The target is UPF0122 protein UU142 from Ureaplasma, or possibly one domain of it. The site is almost entirely helical, combining the target's N-terminal helix with hydrophobic and polar side chains from later helices.

Target sequence: MLNKNKRWYLIALYDIYQGLLTTKQCEYFNLHYFKDLSFSEIAELKEISKSAISDCLNKVCDQLLKYEQALLIYEKNKKRNDLYTLINDSELVKKLKDI

Starting nanobody: QVQLQESGGGLVQAGGSLRLSCAASERISSFIAMGWYRQAPGKEREFVATIFVTGVTDYADSVKGRFTISRDNAKNTVYLQMNSLKPEDTAVYYCAAMDLDDDSDEAYWGQGTQVTVSS

All structures and binding effects here are computed, with none measured in an experiment. Residues are numbered sequentially along each chain, not by an antibody scheme. Each mutant is made from, and compared with, the running best.

## Mutant 1

Problem: In the binder's CDR3, L100 lies against target N58, C61 and D62. What does L100->S do?

Solution: It is predicted to impair binding, so leucine stays. No reliable pose emerges, but serine may be too short to cover this patch.

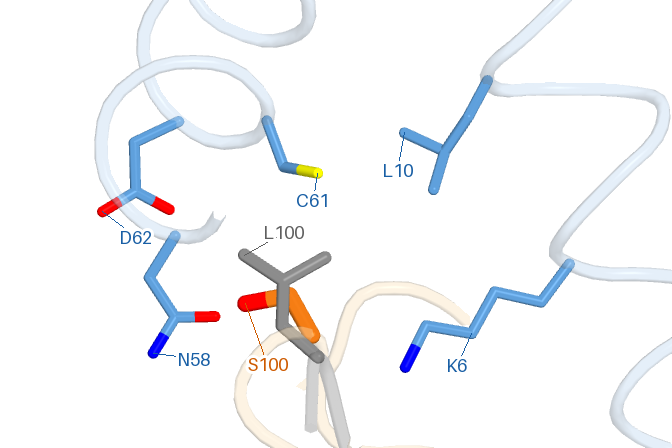
L100->S near target N58, C61 and D62, with the old side chain gray, the new one orange and target residues blue. Each close-up shows one of several predicted models, with close polar atoms joined by dashes; only those that persist from model to model count as bonds in the text.

## Mutant 2

Problem: CDR3 residue D102 forms a salt bridge with target K6, hydrogen-bonds to Y33, and touches Y33 and F39. How does D102->V fare?

Solution: This substitution is predicted to improve binding and joins the running best. V102 nestles against target F39, L57, N58 and C61, with a backbone hydrogen bond to N58. This largely nonpolar pocket probably suits a compact hydrocarbon better than a charge.

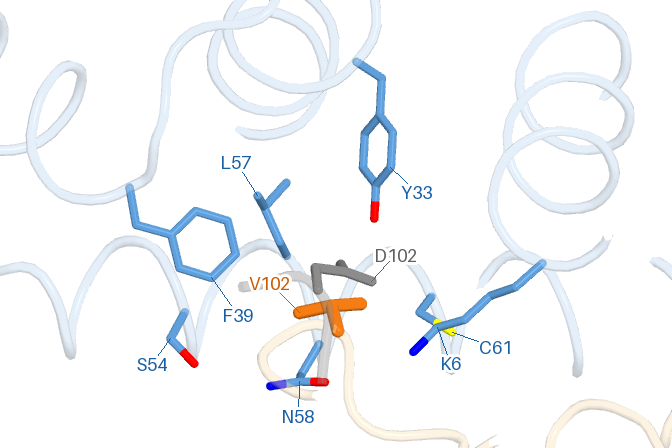
D102->V among target K6, Y33, F39, L57, N58 and C61.

## Mutant 3

Problem: Binder V102 now sits among target F39, L57, N58 and C61. What follows from V102->R?

Solution: Arginine is predicted to impair binding greatly, and valine remains. The pose is uncertain, though a long, charged side chain plausibly fits the pocket poorly.

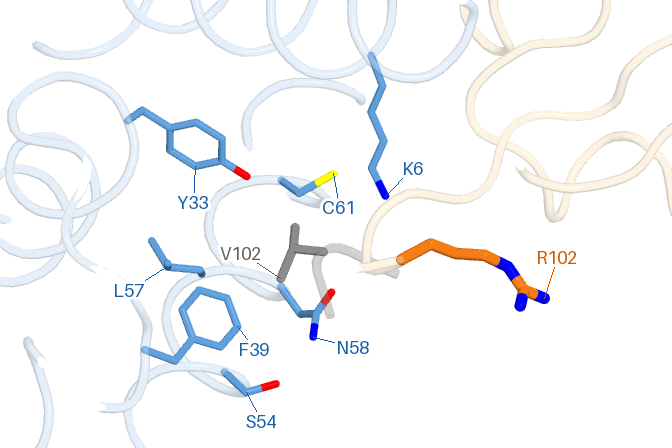
V102->R overlaid on the earlier pose, near target F39, L57, N58 and C61.

## Mutant 4

Problem: D105 in CDR3 only grazes target N3. What is the effect of D105->G?

Solution: It is predicted to impair binding severely and is dropped. Glycine also grazes N3, so the contacts do not explain the result. Added loop flexibility is one possibility.

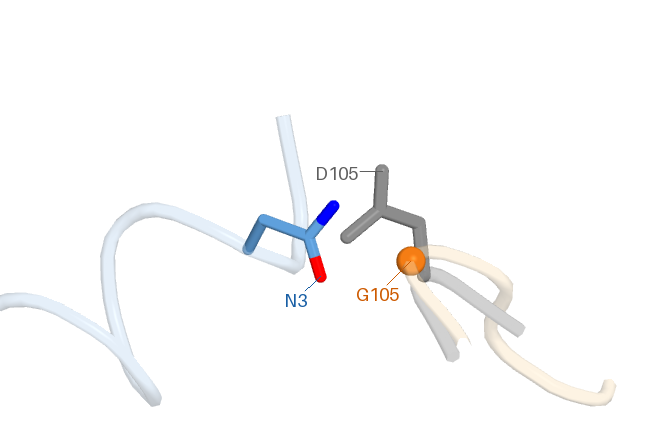
D105->G beside target N3.

## Mutant 5

Problem: F52 in CDR2 rests on target N5, W8 and Y9. What happens with F52->R?

Solution: The change is predicted to impair binding sharply, so F52 is kept. No dependable pose is available, but the target's two aromatic rings probably favor a nonpolar ring as their neighbor.

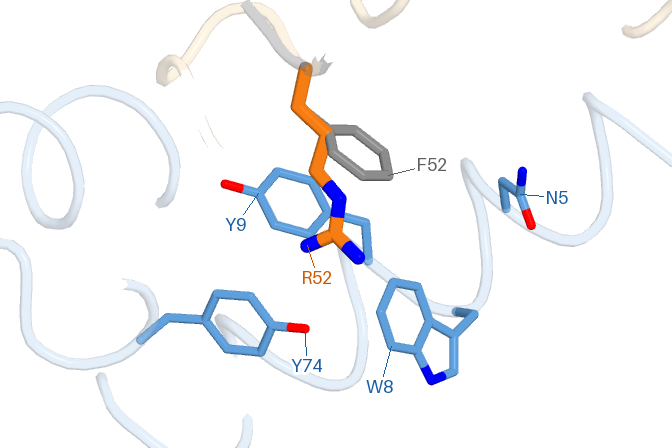
F52->R overlaid on the earlier pose, near target N5, W8, Y9 and Y74.

## Mutant 6

Problem: What if F52->L puts an aliphatic side chain where the binder's ring meets target N5, W8 and Y9?

Solution: Leucine, too, is predicted to impair binding greatly and is set aside. Of those partners it reaches only Y9, suggesting that the ring's breadth matters as well as its hydrophobicity.

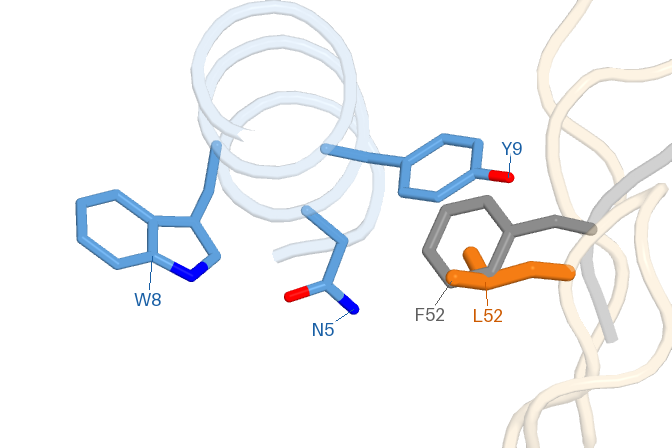
F52->L beside target N5, W8 and Y9.

## Mutant 7

Problem: Binder V102 contacts target F39, L57, N58 and C61. How does V102->S compare?

Solution: Serine is predicted to impair binding, leaving valine in place. It keeps the F39 contact and the backbone bond, and adds a hydrogen bond to N58. That apparently fails to repay the lost packing against L57 and C61.

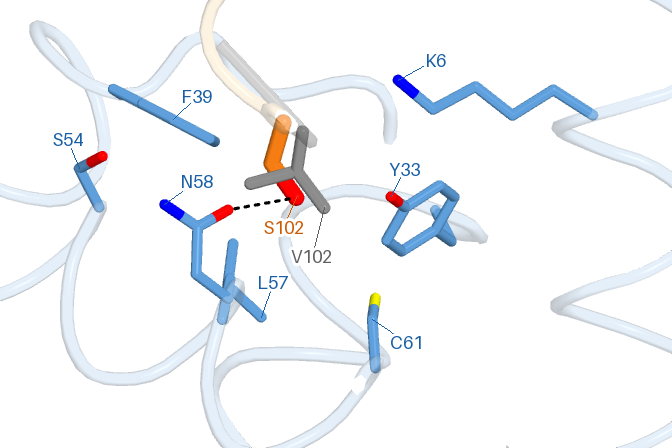
V102->S among target F39, L57, N58 and C61.

## Mutant 8

Problem: F52->D replaces the binder's ring against target N5, W8 and Y9 with a short acid. What results?

Solution: It is predicted to impair binding strongly, and F52 stays. Aspartate makes no lasting target contact, and nearby binder T54 loses its hydrogen bond to Y9. The ring may therefore also help position CDR2.

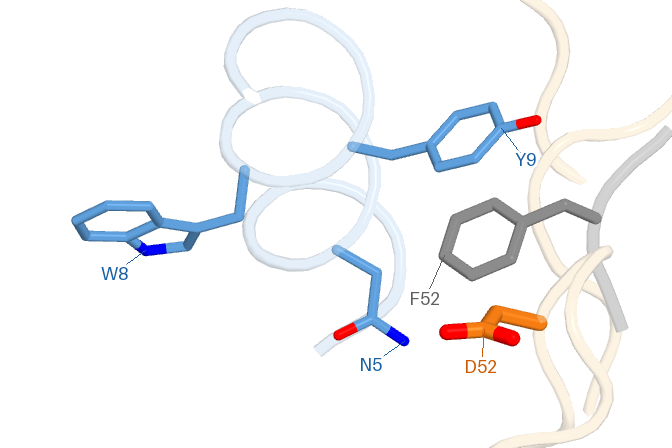
F52->D beside target N5, W8 and Y9.

## Mutant 9

Problem: I32 in CDR1 touches target K6 and L10. What does I32->F bring?

Solution: Phenylalanine is predicted to improve binding and is carried forward with V102. It retains both contacts and extends to target Y9, C61 and L65. The larger ring likely fills space between helices that isoleucine leaves open.

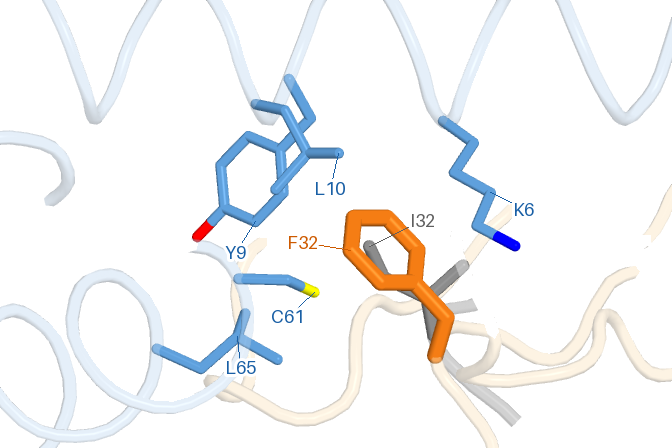
I32->F among target K6, Y9, L10, C61 and L65.

## Mutant 10

Problem: Binder V102 meets target F39, L57, N58 and C61, and its backbone hydrogen-bonds to N58. What does V102->P do?

Solution: Proline is predicted to impair binding severely and is not kept. It still touches L57, N58 and C61, but loses F39 and the backbone bond, while binder D101 also loses its bond to N58. Proline's missing amide hydrogen and constrained backbone are likely causes.

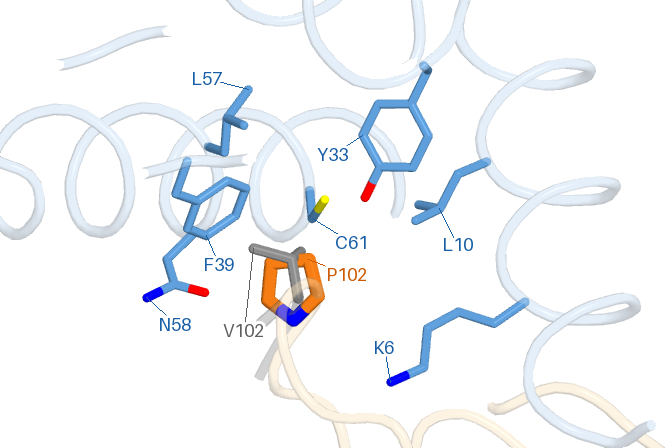
V102->P among target F39, L57, N58 and C61.

## Mutant 11

Problem: T54 in CDR2 hydrogen-bonds to target Y9 and leans on Y9, L65, E68 and Q69. How does T54->S fare?

Solution: It is predicted to impair binding greatly, so threonine remains. Serine preserves the hydrogen bond but loses the packing, which points to an important role for threonine's methyl group.

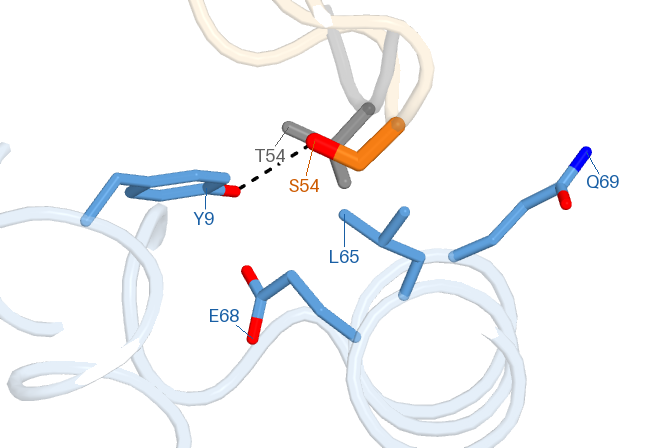
T54->S near target Y9, L65, E68 and Q69.

## Mutant 12

Problem: A96, at the base of CDR3, touches target L2. What comes of A96->S?

Solution: Predicted binding is about the same, and the running best keeps alanine. Serine has no persistent target contact, so this small touch on L2 seems to contribute little.

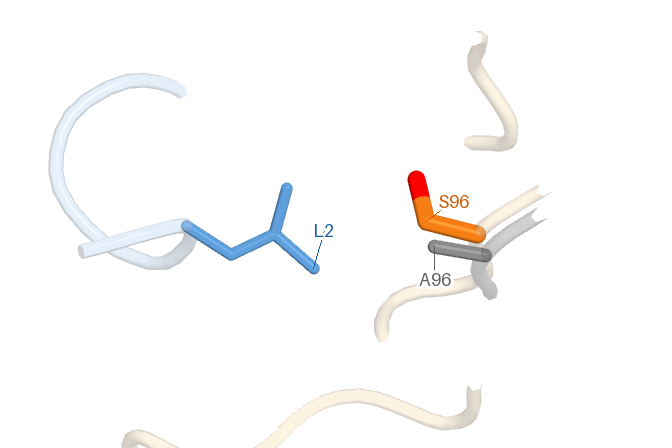
A96->S beside target L2.

## Mutant 13

Problem: Binder L100 now only brushes target K6, N58, C61 and L65. What is the effect of L100->K?

Solution: It leaves predicted binding essentially unchanged, and leucine is retained. Lysine lies against L65. Its long hydrocarbon stem may stand in for leucine in a way that serine cannot.

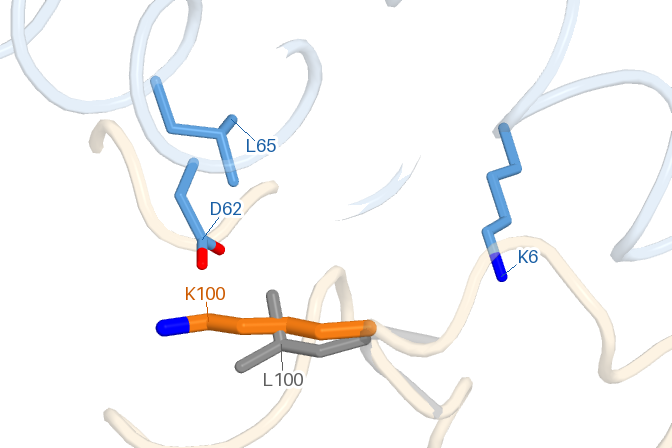
L100->K near target K6, D62 and L65.

## Mutant 14

Problem: A33 in CDR1 makes no consistent contact with the target. What happens with A33->L?

Solution: Leucine is predicted to improve binding and joins F32 and V102 in the running best. It reaches target L2, N5 and K6, probably filling a gap beside the N-terminal helix that alanine is too small to occupy.

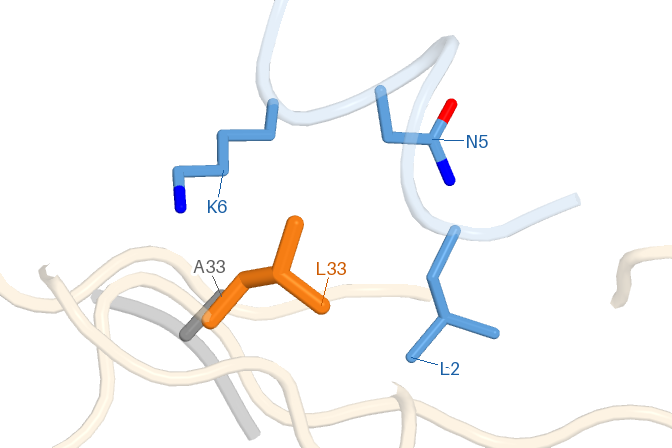
A33->L beside target L2, N5 and K6.

## Mutant 15

Problem: With F32 and L33 in place, binder V102 still contacts target F39, L57, N58 and C61. How does V102->R fare in this setting?

Solution: Again it is predicted to impair binding greatly, and valine stays. Arginine hydrogen-bonds to target H32 and Y33, but loses C61 and the backbone bond to N58, and brings its positive charge near target K6. Repulsion and poorer fit probably outweigh the new bonds.

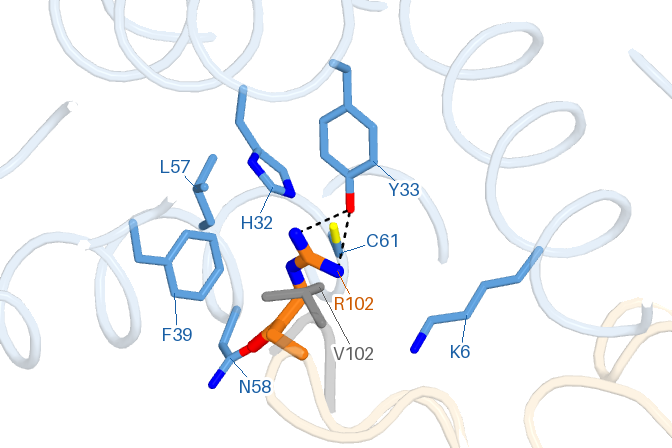
V102->R among target K6, H32, Y33, F39, L57 and N58.

## Mutant 16

Problem: D103 in CDR3 rests on target F39 and hydrogen-bonds to S54. What does D103->H do?

Solution: Histidine is predicted to impair binding and is not adopted. It touches S54 and hydrogen-bonds to S54 and N58, but leaves F39, while binder F32 and V102 both lose contact with target C61. The bulkier residue may disturb the neighboring packing.

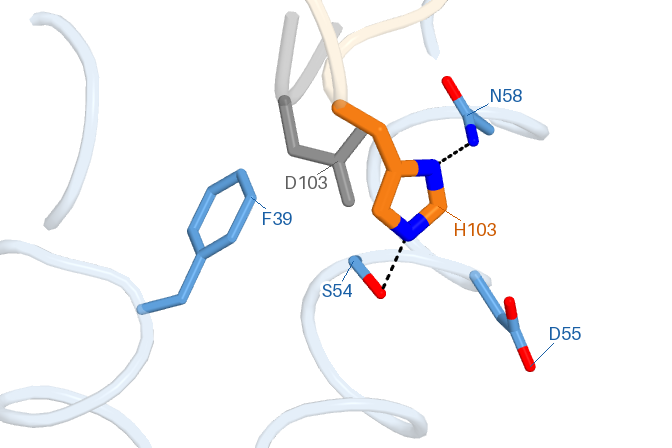
D103->H near target F39, S54, D55 and N58.

## What the predictions favor

The best design overall is mutant 14, carrying I32->F/A33->L/D102->V. Together, these substitutions are predicted to improve binding greatly over the start, and the interface is modelled with confidence.

Final sequence: QVQLQESGGGLVQAGGSLRLSCAASERISSFFLMGWYRQAPGKEREFVATIFVTGVTDYADSVKGRFTISRDNAKNTVYLQMNSLKPEDTAVYYCAAMDLDVDSDEAYWGQGTQVTVSS

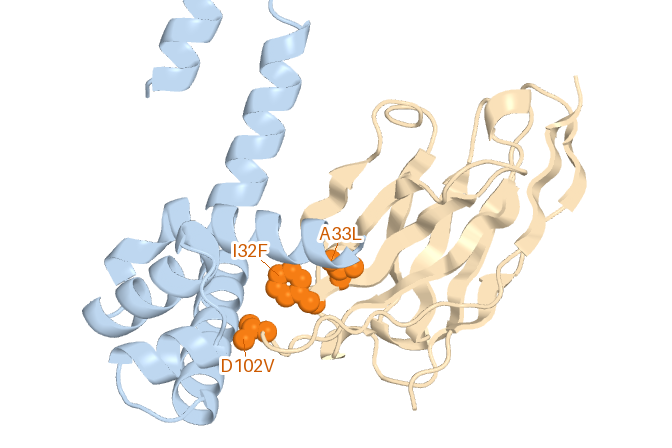
The final complex, with the target pale blue, the binder pale orange and the side chains that differ from the start as orange spheres.

The predictions favor nonpolar side chains matched in size to each part of the site. In CDR1, that means a ring at 32 spanning target Y9, L10, C61 and L65, and leucine at 33 against the N-terminal helix. In CDR2, it means phenylalanine at 52 beside target W8 and Y9, and threonine at 54 for both its hydroxyl and its methyl group. In CDR3, valine at 102 fits among target F39, L57 and C61 while its backbone bonds to N58.

Aspartate is preferred to histidine at binder position 103 and to glycine at 105. Position 100 accepts leucine or lysine, and 96 accepts alanine or serine. The changes to avoid are trading the ring at 52 for leucine or a charge, shortening 54 or 100 to serine, and placing a charge, serine or proline at 102. On this target, extra hydrogen bonds do not appear to make up for lost packing.